A protein surface that mixes nonpolar and charged side chains poses a problem of balance: covering hydrocarbon releases ordered water, but covering a charge costs energy unless a partner replaces its hydration. The predicted anti-sigma F protein (E-sigma F) of Desulforapulum autotrophicum offers such a site, largely on helices, and the binder here is a nanobody. All structures and binding effects below are computed predictions, not measurements.

Target sequence: MKRVSWPAELASLPLLQEHVETLAQQSGLGPKRLIQLSIALEEVVMNIINHAYAPAETGKISIGFEDQGDQVFISISDTGVAFNPLGMAAPDVKSNLMDRPIGGLGVMMVKKFMDKVAYERCNNENTLHLTFNKTE

Starting nanobody: QVQLVETGGGLVQPGGSLRLSCTASGFTYNLLLMTWYRQAPGKQRELVAVIVASNGRSNYTDSVRGRFTISRDNTKNMVYLQMNSLKPEDTAVYYCNVDDSDSWGQGTQVTVSS

Predicted structure:
């Protein structure tokens, strides 16, 4: 799996999105799946920027992409503090507006768009593994 | 449960404009994803536009890009679709959705006469 890295900062987001979305388009994802991938990718990357590194620390985000025919695999890694975004509680959709945690919705939508999501922590590296079918 | 009400459809000539509105209720303010879909007779429902509620980032299916604009008002729990330069192929029932809910409204009919 070929990997590309960026600084873990907001300015990197459009660059890494363009990279991954270009590969996804070349792999045959349709316009709706590309929209869903772009949104999910932003949520995952923003979680790394906001949670993985101290505010004065500039870390890295590494992304791997692989076309598997009917689906694509995307791995997203950082070397920040151990943080499993999948362990966040699902939002309570019956709560009033003031009770619902704002940060948890992104993970819920990533899980809805992806066919498989898995987290690992190995060798001081967080890796989120995403599987994305090319059709809904 | 989530309830969705679409309004603003109508009959319009090619090249005309319409603004659709969707009121969503029965949920918390933490909507992540707001969408417009459309369904022409005999066809599957297709995505038209999507907006991320928290930051306003949007995207469109290719056939409407540059002509349609999705927007939202989080204080009113509303999502809008501004449709310009309408074509006969835009004729469909338009539906909104929030956070990929299983709930659907009745939709609003848009008809573009050729």
């Amino acid at each position: 799996m070929k990997r590309v890295s960026w600084p873990a900062e907001l300015a990197s987001l459009p660059l890494l999105q363009e990279h991954v979305e270009t590969l996804a388009q070349q792999s045959g994802l349709g316009p709706k799946r590309l929209i869903q991938l772009s949104i999910a990718l932003e949520e995952v990357v923003m979680n790394i920027i906001n949670h993985a590194y101290a505010p004065a620390e500039t870390g890295k985000i590494s992304i791997g992409f692989e076309d598997q025919g009917d689906q694509v695999f995307i791995s997203i890694s950082d070397t920040g503090v151990a943080f499993n975004p999948l362990g966040m509680a699902a939002p309570d959709v019956k709560s009033n507006l003031m009770d619902r945690p704002i940060g948890g919705l992104g993970v819920m939508m990533v899980k809805k768009f992806m066919d498989k999501v898995a987290y690992e922590r190995c060798n001081n590296e967080n890796t989120l593994h995403l599987t994305f079918n090319k059709t809904e | 449960q989530v309830q969705l009400v679409e309004t603003g459809g109508g009959l319009v000539q090619p090249g005309g404009s319409l603004r659709l509105s969707c009121t969503a209720s029965g949920f918390t303010y933490n909507l992540l994803l707001m969408t417009w879909y459309r369904q022409a007779p005999g066809k599957q429902r297709e995505l038209v536009a999507v907006i991320v509620a928290s930051n306003g980032r949007s995207n469109y299916t290719d056939s409407v890009r540059g002509r349609f604009t999705i927007s939202r008002d989080n204080t009113k729990n509303m999502v809008y679709l501004q449709m310009n330069s309408l074509k006969p192929e835009d004729t469909a029932v338009y539906y909104c959705n929030v956070d990929d809910s299983d709930s659907w409204g009745q939709g609003t009919q848009v008809t573009v006469s050729s």

Numbering is sequential along each chain, with no antibody scheme. Residues belong to the nanobody unless assigned to the target.

Initially, CDR1 sets Leu32 against target Leu105 and Met109, and Leu33 against target Phe113. CDR2 covers target Ile35 and Ile39, while its Arg57 pairs with target Glu21 and Glu42.

The first mutant, p.Ser54Trp with p.Asn59Lys in CDR2, ranks about level with the start, which remains the running best. Ser54 has no steady partner, whereas Trp54 lies against target Leu105, Gly106 and Met109. Asn59 meets only target Ile35; Lys59 also reaches target Ile39, hydrogen-bonds to target Ser38 and forms a salt bridge with target Glu42. The pose shifts, and the contacts do not explain why these additions bring no gain.

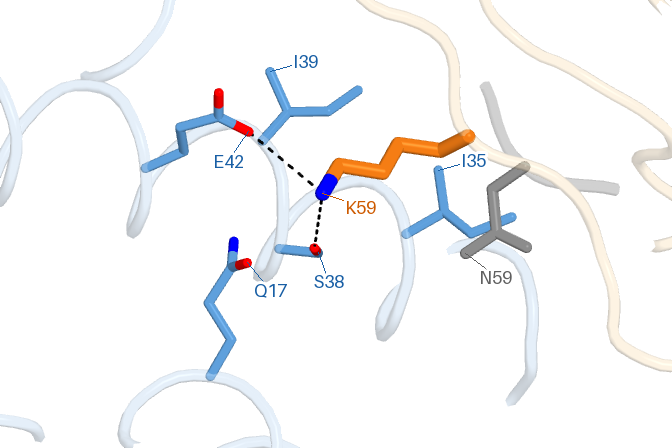
Substitution p.Asn59Lys, old side chain gray and new orange, with target Ile35, Ser38, Ile39 and Glu42 in blue. Here and below, any dashes link polar atoms that lie close in one sampled model; some don't hold up in repeat predictions, and the text doesn't count them.

Combining p.Val52Ile, p.Ser54Trp and p.Asn59Lys scores above the start, and all three are carried forward. Ile52, like valine, rests on target Ile39. In a shifted pose, Trp54 also hydrogen-bonds to target Glu43, while Tyr29 and Asn30 reach target Val93 and Leu97. Only position 52 distinguishes this mutant from the previous one, so its extra carbon may help seat the loop carrying the two longer side chains.

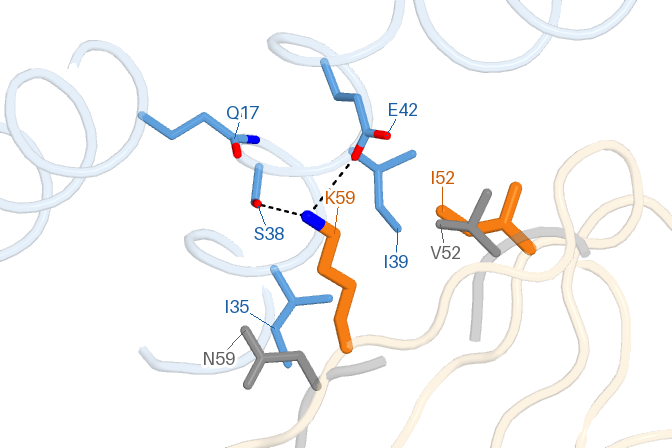
Substitutions p.Asn59Lys and p.Val52Ile with target Ile35, Ser38, Ile39 and Glu42.

In CDR1, p.Leu33Phe comes out far ahead in the prediction and joins the running best. The ring keeps leucine's contacts with target Met109 and Phe113 and adds target Lys112, while Ile52 gains target Met109. A broader nonpolar face probably fills this patch better, outweighing the loss of the recent Tyr29 and Asn30 contacts and the Trp54 hydrogen bond.

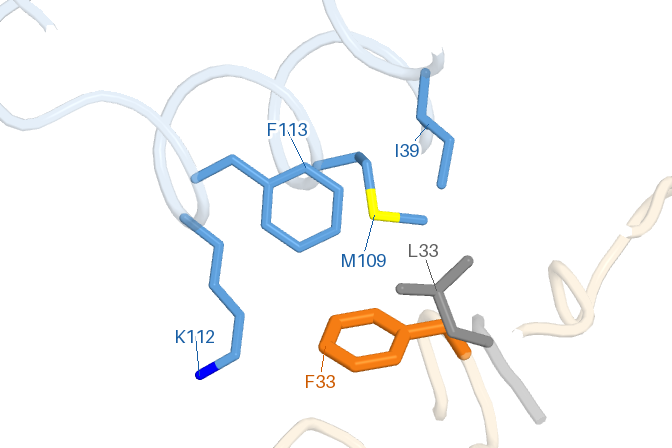
Substitution p.Leu33Phe beside target Met109, Lys112 and Phe113.

The CDR3 substitution p.Asp99Trp is predicted to destabilize the complex greatly and is dropped. Asp99 has a backbone hydrogen bond with target Lys112; tryptophan finds no lasting contact, and Phe33 also loses that lysine. The bulky indole may disturb the local fit.

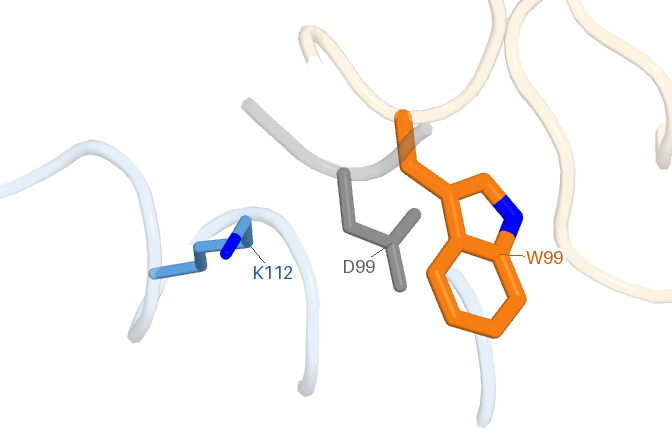
Substitution p.Asp99Trp and target Lys112.

Together, p.Leu32Gln, p.Phe33Met and p.Arg57Phe rank far worse than the running best. There, Leu32 and Phe33 cover target Met108, Met109, Lys112 and Phe113, and Arg57 pairs with target Glu42. The mutant cannot be placed reliably, so lost packing and lost charge are plausible but inseparable causes.

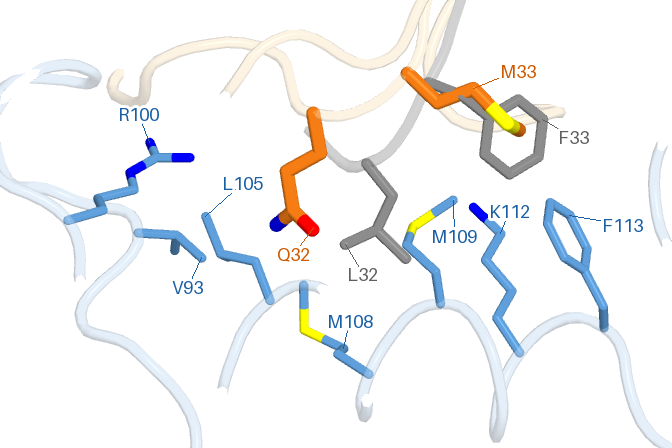
Substitutions p.Phe33Met and p.Leu32Gln with target Met108, Met109, Lys112 and Phe113.

A mutant bearing p.Leu32Val, p.Arg57Asn and p.Asp99Thr scores far below the running best. It shortens the side chain facing the target methionines, removes a cation from target Glu42 and alters a hydrogen-bond partner of target Lys112. No trustworthy binding geometry emerges to show which matters most.

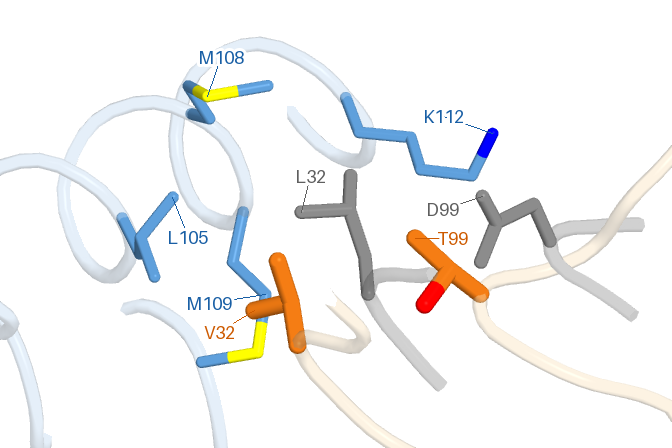
Substitutions p.Leu32Val and p.Asp99Thr with target Met108, Met109 and Lys112.

The reversion p.Lys59Asn is expected to reduce affinity, so lysine stays. Asparagine retains target Ile35 but gives up target Ile39, Ser38 and Glu42. This isolated change suggests why lysine suits the position: its methylenes can lie along the isoleucines while its ammonium group reaches a hydroxyl and a carboxylate.

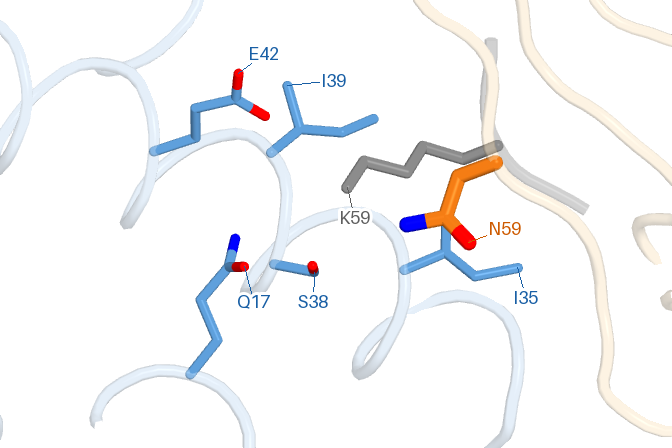
Substitution p.Lys59Asn beside target Ile35, Ser38, Ile39 and Glu42.

With p.Asn30Leu and p.Asn55Asp, the nanobody ranks better, and both enter the running best. Asn30 only grazes target Val93, whereas Leu30 settles against target Arg100 and Leu105. Position 55 goes from brushing target Glu43 to having no steady partner, and Arg57 gains a salt bridge to that glutamate. Either the nonpolar burial or the added ion pair could be responsible, since neither substitution is tested alone.

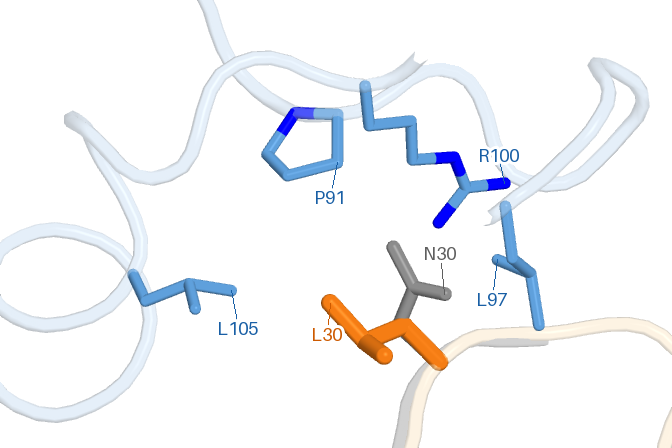
Substitution p.Asn30Leu with target Leu97, Arg100 and Leu105, the old binder superimposed on the new pose.

Pairing p.Thr28Gln with p.Lys59Ile comes out far behind in the prediction. Either residue at 28 merely skims target Val93. Ile59 preserves the packing against target Ile35 and Ile39 but lacks the bonds to target Ser38 and Glu42, making the missing charged tip the likelier cause.

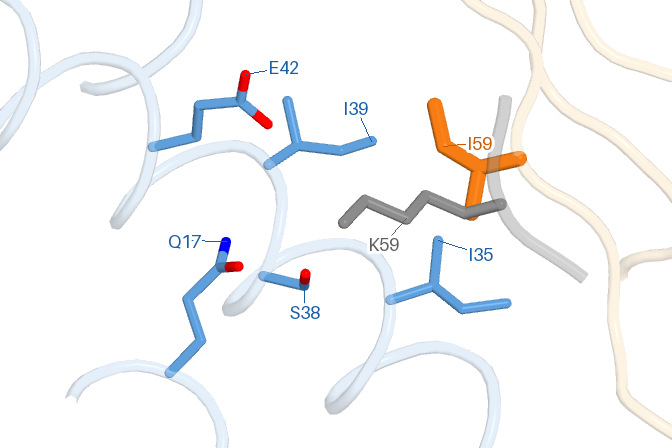
Substitution p.Lys59Ile with target Ile35, Ser38, Ile39 and Glu42.

The combination p.Tyr29Phe, p.Leu30Asn and p.Arg57Gln is expected to reduce affinity sharply. Position 29 lets go of target Val93, and position 30 of target Arg100 and Leu105. Neutral Gln57 scarcely reaches target Glu42, where arginine bridges target Glu42 and Glu43. All three losses may contribute.

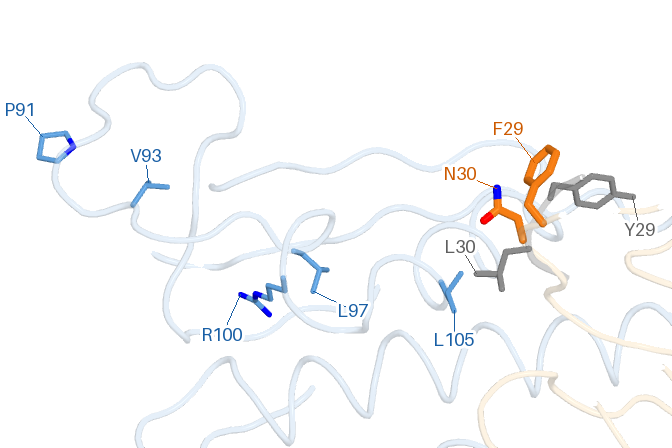
Substitutions p.Leu30Asn and p.Tyr29Phe with target Val93, Arg100 and Leu105.

Alone, p.Arg57Met scores below the running best. Methionine lies against target Ile39, Glu42 and Glu43 but cannot form salt bridges. Leu30 gains some packing, while Leu32 loses target Met109. Covering the carboxylates is apparently a poor exchange for balancing their charge.

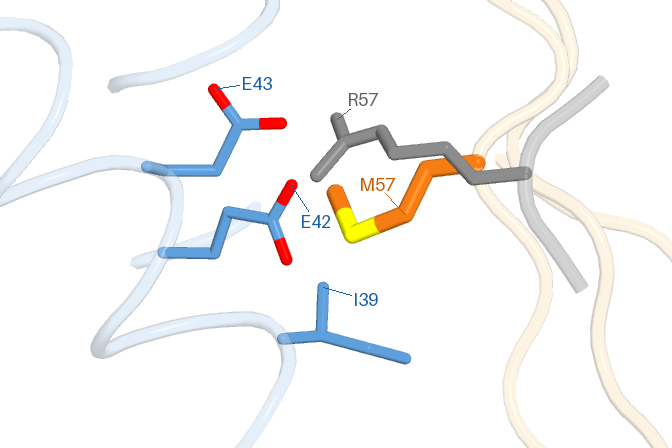
Substitution p.Arg57Met beside target Ile39, Glu42 and Glu43.

Introducing p.Leu30Tyr, p.Leu32Tyr and p.Phe33Tyr into CDR1 is predicted to destabilize the complex severely. Tyr30 loses leucine's hold on target Arg100 and Leu105, while Tyr32 and Tyr33 keep their predecessors' partners. The lost packing may be responsible, or the cost of placing hydroxyl groups against a mostly nonpolar surface.

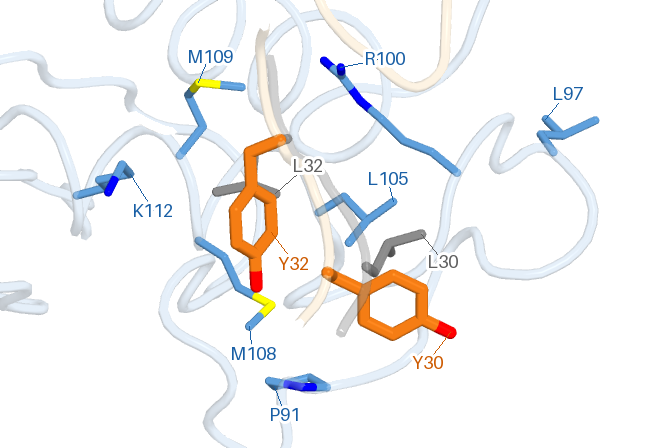
Substitutions p.Leu30Tyr and p.Leu32Tyr with target Arg100, Leu105, Met108 and Met109.

The single substitution p.Trp54Leu ranks worse, and tryptophan is retained. Leucine touches only target Leu105, whereas the indole also spans target Gly106 and Met109. Glycine leaves a shallow hollow on a helix, which a wide, flat ring probably covers better than a branched chain.

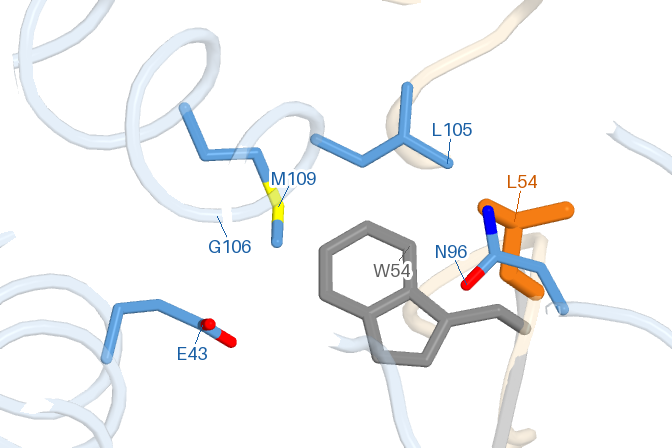
Substitution p.Trp54Leu beside target Leu105, Gly106 and Met109.

The prediction puts p.Phe33Gln, p.Ile52Leu and p.Trp54Met, made together, far behind the running best. All three original side chains converge on target Met109, and the mutant has no dependable pose. Disruption of that hydrophobic cluster is a reasonable inference, though the individual effects are unresolved.

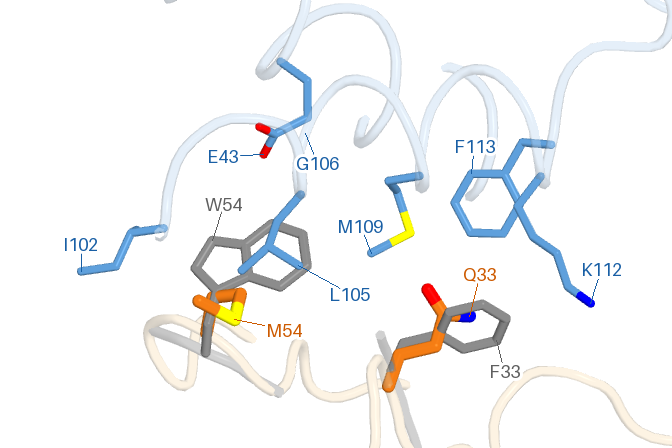
Substitutions p.Trp54Met and p.Phe33Gln with target Leu105, Met109 and Phe113, the mutant superimposed on the earlier design's pose.

A mutant carrying p.Ile52Thr, p.Lys59Leu and p.Asp100Arg ranks far worse. It adopts a different pose, in which Thr52 leaves target Ile39 and Met109, and Leu59 meets target Lys32 and Ile35 without lysine's polar bonds. Position 100 trades a salt bridge with target Lys32 for one with target Glu43, adding contacts with target Met46 and Asn47. These new interactions apparently cannot repay those surrendered.

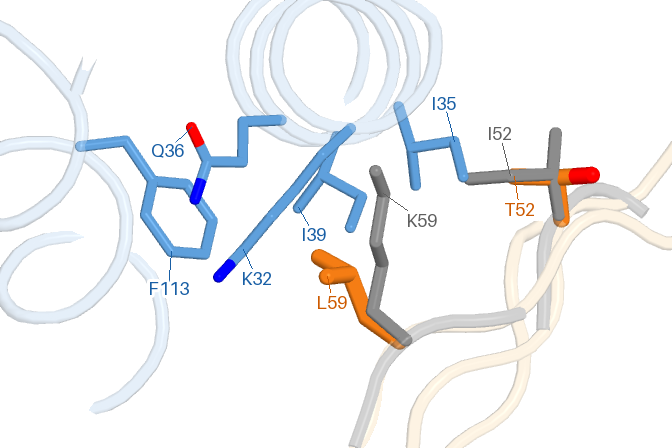
Substitutions p.Lys59Leu and p.Ile52Thr with target Lys32, Ile35 and Ile39, the old binder superimposed on the new pose.

The double reversion p.Phe33Leu and p.Lys59Asn scores far below the running best. As the pose shifts, Leu33 touches target Gln36 and Phe113 but no longer target Met109 or Lys112. Asn59 hydrogen-bonds to the backbone of target Pro31 instead of engaging target Ser38 and Glu42. The outcome agrees with the single substitutions at both positions.

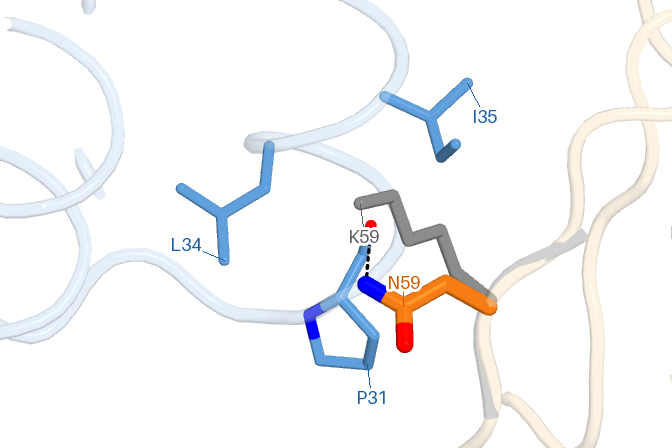
Substitution p.Lys59Asn with target Pro31, Leu34 and Ile35, the old binder superimposed on the new pose.

The best design overall carries p.Asn30Leu, p.Leu33Phe, p.Val52Ile, p.Ser54Trp, p.Asn55Asp and p.Asn59Lys. It ranks far better than the start, and its interface is predicted with confidence.

Final nanobody: QVQLVETGGGLVQPGGSLRLSCTASGFTYLLLFMTWYRQAPGKQRELVAVIIAWDGRSKYTDSVRGRFTISRDNTKNMVYLQMNSLKPEDTAVYYCNVDDSDSWGQGTQVTVSS

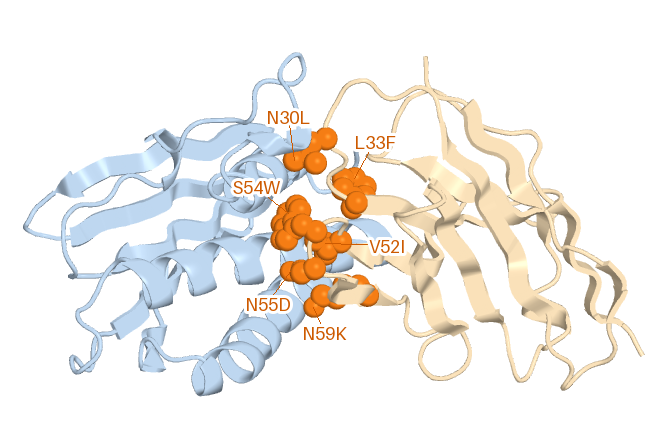
The final complex, target pale blue and nanobody pale orange, with side chains that differ from the start as orange spheres.

Against this target, the predictions favor a hydrophobic cluster around target Met109: phenylalanine at nanobody position 33, tryptophan at 54 and isoleucine at 52. Leucines at 30 and 32 extend the packing, although their support comes only from combined substitutions. Alongside, the predictions favor long cations, with Arg57 bridging target Glu42 and Glu43 and Lys59 crossing the target isoleucines to target Ser38 and Glu42. In CDR3, Asp99 and Asp100 engage target Lys112 and Lys32, respectively. The predictions disfavor neutral replacements at 57 or 59, smaller nonaromatic side chains at 33 or 54, tryptophan at 99, and tyrosines at 30, 32 and 33 together.